Researcher: The target is prostaglandin E synthase 2 from Halothiobacillus, possibly a single domain of it. The site is made of helices and loops, with many nonpolar residues and several lysines. The binder is a nanobody.

Target sequence: MLTLYQFESCPFCWKVKSLLHFSKIPYTIVEVNPMNSKELEPLGLKKVPVLVDVEQVVSESSVVMDYINEHYAHLANDDTVPEWREWVDNTLVHYIPPIIYKDFGTAWQTFGQVLKPSGFGVMKRTMIRLAGSLAMSKSSQKKARERGISDAPTGLTEAVAHWVNDGLAGRTFHGGETPDLADLSVFGVFRSTDGLAAVSLAKASSPTFAKWYEQLKSMTASTAL

Starting nanobody: ELQLVESGGGLVQAGGSLTVSCAASGSVLLIQSMGWSRQAPGKERELVAEINVFGDTTYADTVKGRFTISRDNAKNTLYLQMNSLKPEDTAMYYCAAKAFDFLFAELAEYWGQGTQVTVSG

Structure prediction before any mutation:
Amino acid sequence: MLTLYQFESCPFCWKVKSLLHFSKIPYTIVEVNPMNSKELEPLGLKKVPVLVDVEQVVSESSVVMDYINEHYAHLANDDTVPEWREWVDNTLVHYIPPIIYKDFGTAWQTFGQVLKPSGFGVMKRTMIRLAGSLAMSKSSQKKARERGISDAPTGLTEAVAHWVNDGLAGRTFHGGETPDLADLSVFGVFRSTDGLAAVSLAKASSPTFAKWYEQLKSMTASTAL
Amino acid sequence: ELQLVESGGGLVQAGGSLTVSCAASGSVLLIQSMGWSRQAPGKERELVAEINVFGDTTYADTVKGRFTISRDNAKNTLYLQMNSLKPEDTAMYYCAAKAFDFLFAELAEYWGQGTQVTVSG
């Protein structure tokens, strides 16, 4: 039995979840409480995703995906997949936060979704939502500037064009007729914010991306326990 | 980057009192908790007191009833009031903060440089 320690809105968690869902691998979720992270204390780890497979504890999203692929999913991947996965982890993922946390109002909406699985009472959720919205609207813009991102919406649409033109390159998926680990990594980053401004922008910028995204969303419809 | 600066350490006689403070500045993150740890020469760093965002406090057994942690959110400053000090309380006292990054679901820890508390007698 696989157990995934996760945070529902985390893009790195959704890379792992997308692989599990696509491959129809059953797993149990432990949702990490963002205000105390008590669930991680027995593991001695500070971040998610973490996969537990009996006695095996595997951390770091790309390492977790490799573990799942080696032992369970067995998806074929060509020699370009590692470079695309590095691009996802080091470049693509950073365009999303400054869009979904653009200002206080946008962050307020985003946190309304982020905090739903938390189990906090109304007062605590509202206090965290207010504080988090202020913190994340400032932090996301600062982190974007530190990475040289001055116009995140334009950067995202260019990243989408790069994926479509150079990644998909006329194919249904990067993997051809079926998705590979590059497909699932790109998809997972976007899927983590489904229904929010970054996904809407990406889909509006490219009909090919929109088709690819919706196909993968259908193919990864959850059968988790 | 969150920066933590301690102050208020010094020499005090056994049975005396001392307040140390920690000013937080820099990047704004949602702080999960703040606390004080101490390290005596040749010993491991140990948690002394912690206060979470909701005001719940935790104390090491060795300081319960003598130490009080508090936070002034308006000044973004953490305090540790230490009463009935003993020579075994002699240590470097470090301020720490735990902050959760909602973007990447990661717990970050930040530490100050420390302030020395020496209890004589």
């Amino acid at each position: 039995m696989l157990t995934l320690y996760q945070f529902e809105s985390c893009p790195f968690c959704w890379k792992v979840k997308s692989l599990l869902h696509f491959s129809k691998i059953p797993y149990t979720i432990v949702e990490v409480n963002p205000m105390n992270s008590k669930e991680l204390e027995p593991l001695g780890l500070k971040k998610v995703p973490v996969l537990v497979d009996v006695e095996q504890v595997v951390s770091e999203s790309s390492v977790v995906m490799d573990y799942i692929n080696e032992h369970y999913a067995h998806l074929a991947n060509d020699d370009t997949v590692p470079e695309w996965r590095e691009w996802v982890d080091n470049t693509l993922v950073h365009y999303i936060p400054p869009i979904i946390y653009k200002d206080f109002g946008t962050a307020w909406q985003t946190f309304g979704q982020v905090l739903k699985p938390s189990g906090f009472g109304v007062m605590k959720r509202t206090m965290i939502r207010l504080a988090g919205s202020l913190a994340m609207s400032k932090s996301s813009q600062k982190k974007a500037r530190e990475r040289g991102i001055s116009d995140a919406p334009t950067g995202l649409t260019e990243a989408v064009a790069h994926w479509v033109n150079d990644g998909l390159a006329g194919r249904t998926f990067h993997g051809g007729e079926t998705p590979d680990l590059a497909d699932l990594s790109v998809f997972g980053v976007f899927r983590s914010t489904d229904g929010l401004a970054a996904v809407s922008l990406a889909k509006a910028s490219s009909p090919t991306f929109a088709k690819w995204y919706e196909q993968l969303k259908s193919m990864t419809a959850s059968t988790a326990l | 980057e969150l920066q933590l600066v301690e102050s208020g350490g010094g020499l005090v006689q056994a049975g005396g009192s001392l307040t140390v403070s920690c000013a937080a500045s820099g990047s704004v993150l949602l702080i999960q908790s703040m606390g004080w740890s101490r390290q005596a020469p040749g010993k491991e760093r140990e948690l002394v007191a912690e206060i979470n965002v909701f005001g719940d406090t935790t104390y090491a057994d060795t300081v319960k009833g003598r130490f009080t942690i508090s936070r002034d959110n308006a000044k973004n400053t953490l305090y540790l009031q230490m009463n009935s000090l003993k020579p075994e309380d002699t240590a470097m006292y470090y301020c720490a903060a735990k902050a959760f990054d909602f973007l990447f679901a990661e717990l970050a820890e930040y530490w100050g440089q420390g302030t020395q508390v020496t209890v004589s007698g």

Modeller: The structures and binding effects are all predictions, so experiments could show something different. Residues are numbered sequentially along each chain, without an antibody numbering scheme.

Researcher: Each trial is made on the current lead, the best design so far, and compared with it. What does F100Y, in the binder's CDR3, do?

Modeller: Predicted affinity falls sharply. F100 rests against the target's F7 and P34, whereas the tyrosine variant cannot be placed with confidence. Tyrosine adds only a hydroxyl, so this nonpolar spot may lack the room or a hydrogen-bond partner for it. F100 stays.

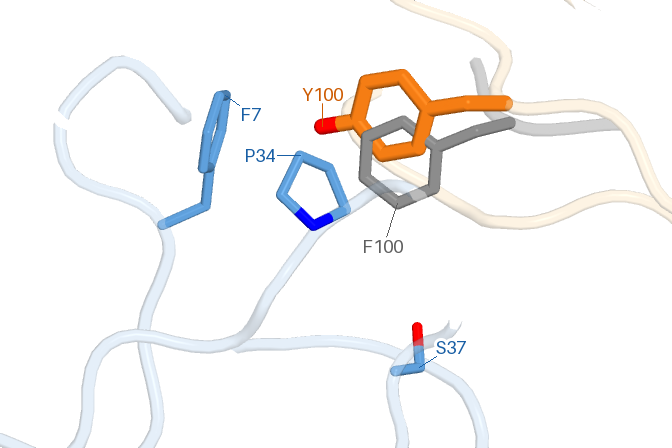
F100Y is shown near target F7, P34 and S37, with the old side chain gray, the new one orange and target residues blue. In every panel, a dashed line is a polar contact in that particular model; the description keeps to bonds found in a majority of the models.

Researcher: What about L103F, further along CDR3?

Modeller: That is a large predicted gain, and the variant becomes the current lead. Leucine touches the target's P97, Y101 and M136. Phenylalanine keeps P97 and trades the others for P11, V93, I96 and I100. The larger ring probably fills this hydrophobic patch more completely.

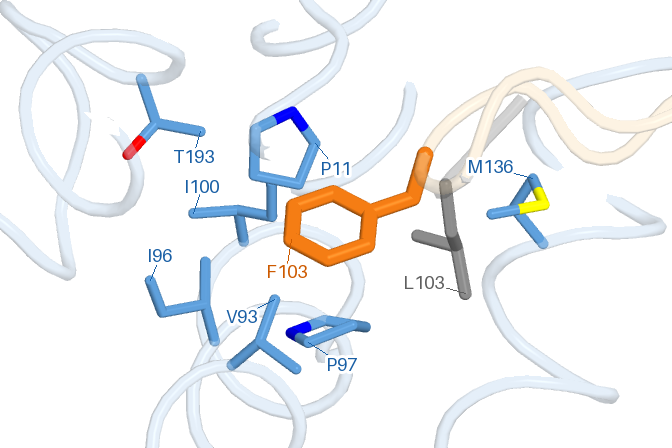
L103F is shown with target P11, V93, I96, P97, I100 and M136.

Researcher: And Q32R, in CDR1?

Modeller: Predicted affinity is about the same. Both side chains hydrogen-bond to the target's S37 and P34 backbone, and lie against M35 and N36. Arginine adds a bond to the N36 backbone, but the binder's V53 and F54 lose touch with M35, and its A105 loses a backbone bond to target V48. These changes may cancel out. Q32 stays.

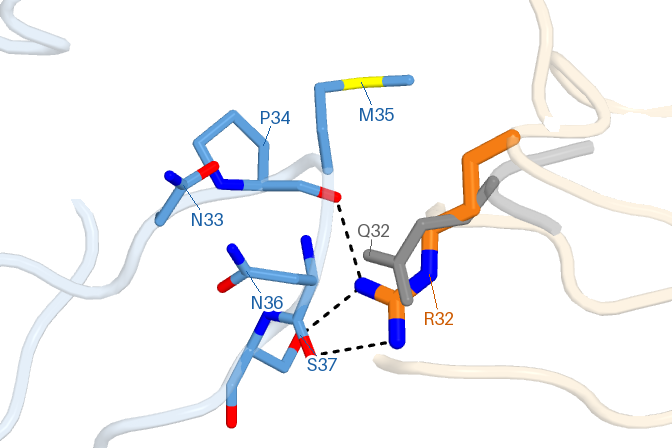
Q32R is shown beside target residues N33 to S37.

Researcher: How does F102I fare in CDR3?

Modeller: Computed binding hardly moves, so F102 is kept. The ring contacts the target's F7, P34 and F111. Isoleucine keeps these and adds Y101, V114 and M136, while the binder's L30 loses target A131. Either hydrophobic shape seems to serve, and touching more residues brings no clear benefit.

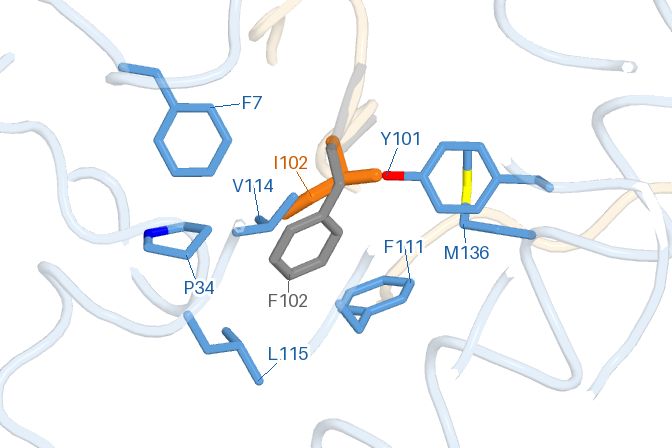
F102I is shown among target F7, P34, Y101, F111, V114 and M136.

Researcher: What happens with A105L, in the same loop?

Modeller: Predicted affinity is much lower. Alanine sits against the target's F7 and C10, with its backbone hydrogen-bonded to that of V48. The leucine variant has no reliable bound arrangement. Its bulk plausibly stops the loop from approaching so closely, and the lead retains alanine.

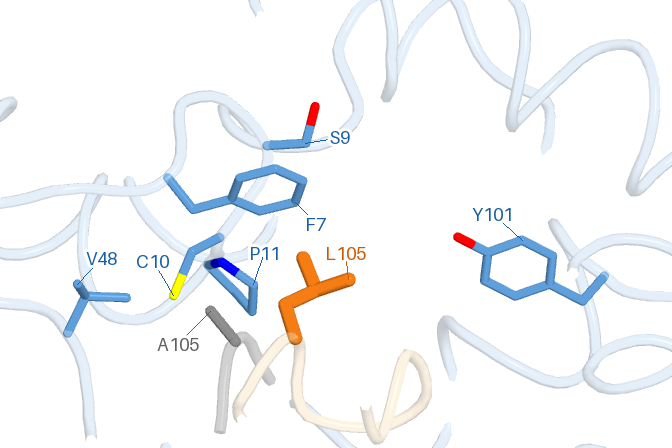
A105L is shown with target F7, S9, C10, P11 and V48.

Researcher: Back at position 103, what does F103N do?

Modeller: It brings a large predicted loss. Of the ring's target partners, asparagine retains only P97, and it picks up M136. The binder's F102 also gains M136, while its A105 loses target F7. A short polar amide is probably a poor match for the nonpolar surface that the ring covers. F103 remains.

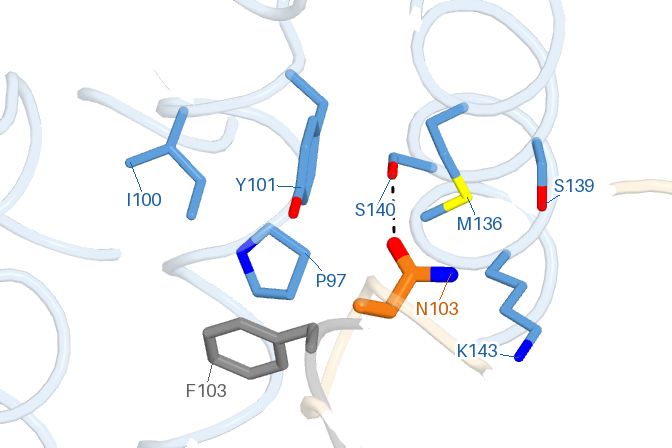
F103N is shown near target P97, I100, Y101 and M136.

Researcher: In CDR2, how does F54K compare?

Modeller: Computed binding goes down steeply, and the substitution is dropped. F54 lies against the target's M35, K124, M127 and I128, but the lysine variant's placement is uncertain. Losing the ring and bringing a positive charge near K124 could both contribute.

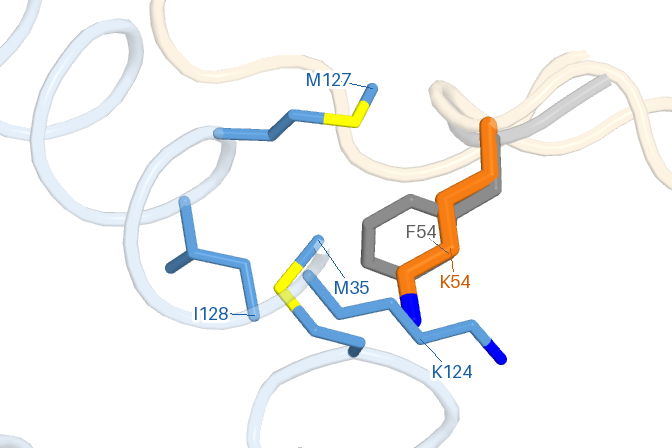
F54K is laid onto the earlier design's pose, beside target M35, K124, M127 and I128.

Researcher: And F54M at that position?

Modeller: Predicted affinity falls, though less than with lysine. Methionine only grazes the target's M35 and gives up the ring's other contacts, and the binder's L30 loses M35 too. Being nonpolar is apparently not enough, and the ring's broad face may matter. The lead keeps F54.

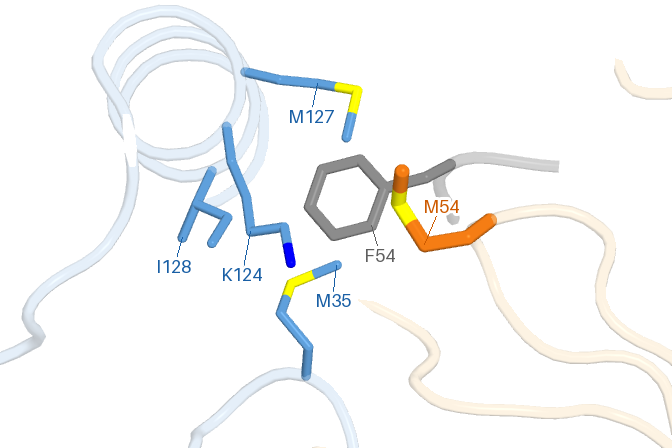
F54M is shown with target M35, K124, M127 and I128.

Researcher: What does the CDR3 substitution L107I do?

Modeller: It leaves predicted affinity essentially unchanged. Both isomers rest on the target's K46 and form a backbone-to-backbone hydrogen bond with it. Isoleucine also reaches S37, to no evident advantage, so L107 stays.

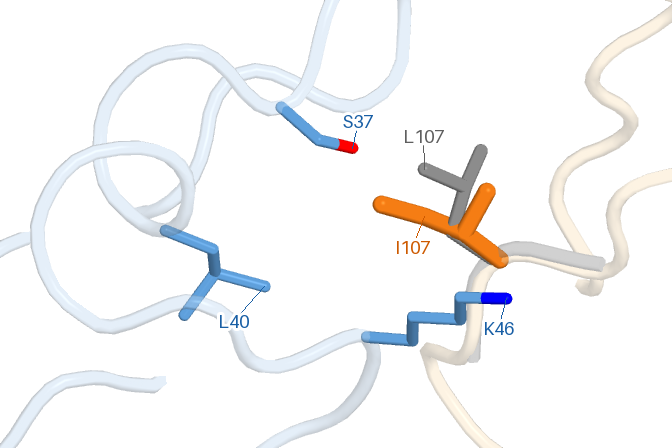
L107I is shown near target S37, L40 and K46.

Researcher: What about a polar residue there, L107N?

Modeller: Computed binding again holds about level. Asparagine keeps the backbone bond and replaces leucine's packing with hydrogen bonds to the target's S37 and K46 backbone. Meanwhile, the binder's Q32 loses its contacts with target N36 and S37, and its E109 loses a salt bridge to K46. All three residues tried at 107 share the backbone bond, which may explain the tolerance. Leucine is retained.

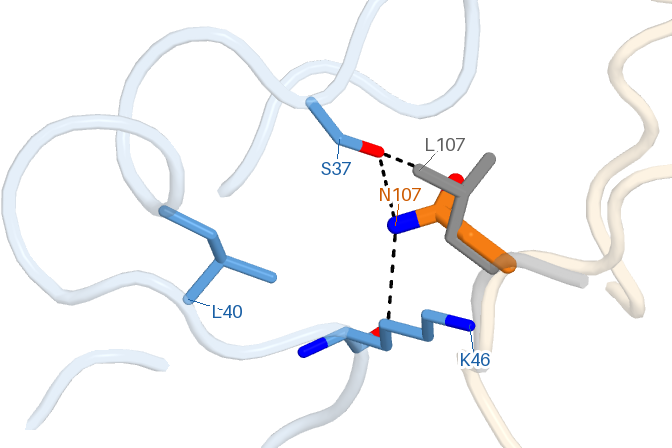
L107N is shown beside target S37, L40 and K46.

Researcher: Returning to position 105, how does A105G fare?

Modeller: There is no clear predicted gain or loss. Glycine gives up alanine's contacts with the target's F7 and C10 but preserves the backbone bond to V48. Taken with the leucine trial, this suggests that staying small matters more than the methyl group's packing. A105 stays.

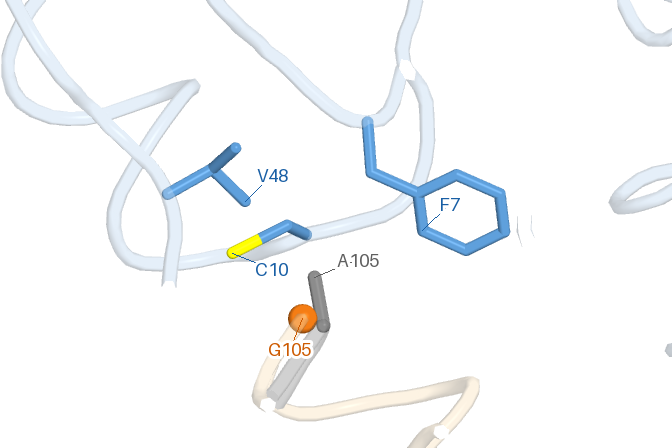
A105G is shown with target F7, C10 and V48.

Researcher: What comes of V53F, in CDR2?

Modeller: Predicted affinity rises, making this the current lead. Valine touches only the target's M35, while phenylalanine also reaches M127, I128 and A131. The binder's F102 gains target M136 as well. The new ring probably extends the hydrophobic coverage provided by its neighbour, F54.

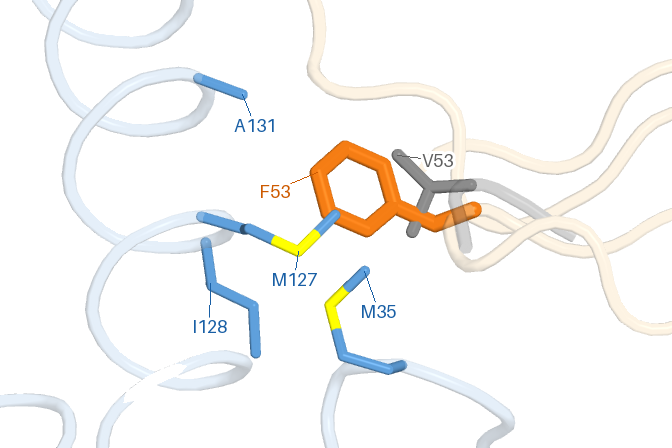
V53F is shown among target M35, M127, I128 and A131.

Researcher: On that lead, what does E109Q do in CDR3?

Modeller: Predicted affinity barely changes. Glutamate forms a salt bridge with the target's K46, which neutral glutamine scarcely brushes. The bridge seems to add little, perhaps because water competes for both charges. E109 is kept.

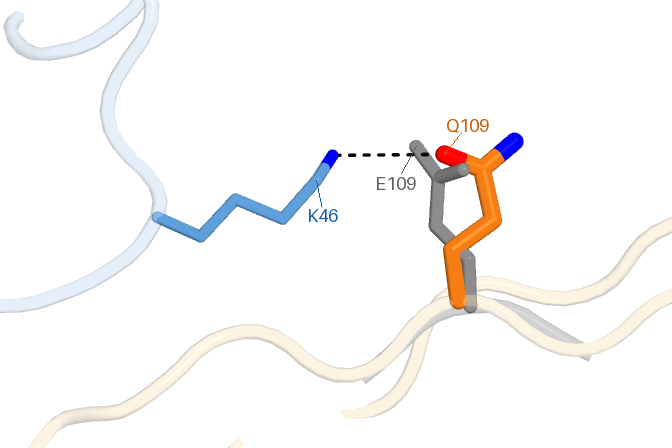
E109Q is shown next to target K46.

Researcher: And D101I, also in CDR3?

Modeller: The predicted loss is large. Aspartate forms a salt bridge with the target's K143, and no trustworthy pose emerges with isoleucine. The charge pair may be important, although a branched nonpolar residue could also disturb the loop's shape. This trial cannot separate those explanations. D101 stays.

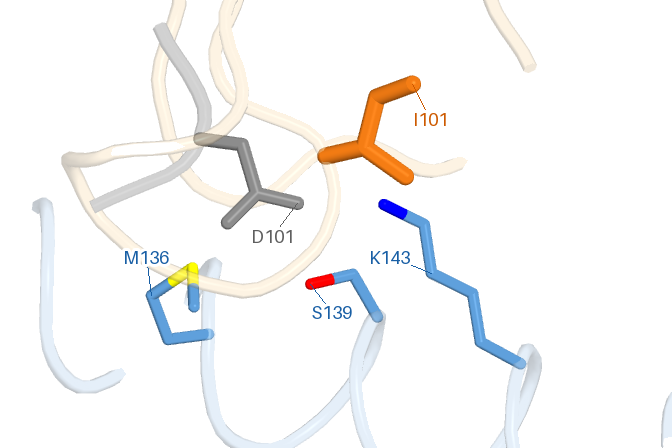
D101I is laid onto the earlier design's pose, near target M136, S139 and K143.

Researcher: Which design is best overall?

Modeller: The one carrying L103F and V53F. Its predicted affinity is much higher than the starting nanobody's, and its interface is modelled with confidence.

Final nanobody: ELQLVESGGGLVQAGGSLTVSCAASGSVLLIQSMGWSRQAPGKERELVAEINFFGDTTYADTVKGRFTISRDNAKNTLYLQMNSLKPEDTAMYYCAAKAFDFFFAELAEYWGQGTQVTVSG

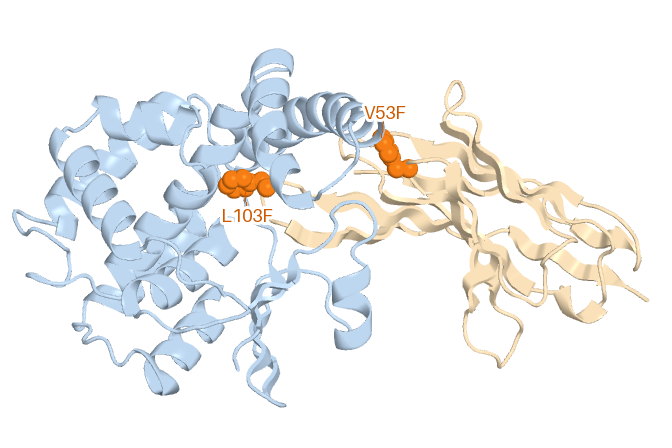
The whole final complex is shown with the target pale blue, the binder pale orange and the side chains changed by V53F and L103F as orange spheres.

Researcher: So what does this target want from a binder?

Modeller: The predictions favor aromatic rings on two hydrophobic patches. The binder's F103 covers target P11, V93, I96, P97 and I100, while its F53 and F54 cover the area around target M35, M127 and I128. They also favor phenylalanine at binder position 100, aspartate at 101 facing target K143, and a small residue at 105, whose backbone pairs with target V48.

There is more freedom elsewhere in the binder, with similar predicted affinity for glutamine or arginine at 32, phenylalanine or isoleucine at 102, leucine, isoleucine or asparagine at 107, and glutamate or glutamine at 109. L30, F104 and E106 also contact the target, but their preferences are untested. The changes to avoid, by these predictions, are a hydroxyl on the ring at 100, a nonpolar replacement at 101, a short polar residue at 103, bulk at 105, and a flexible or positively charged chain in place of the ring at 54.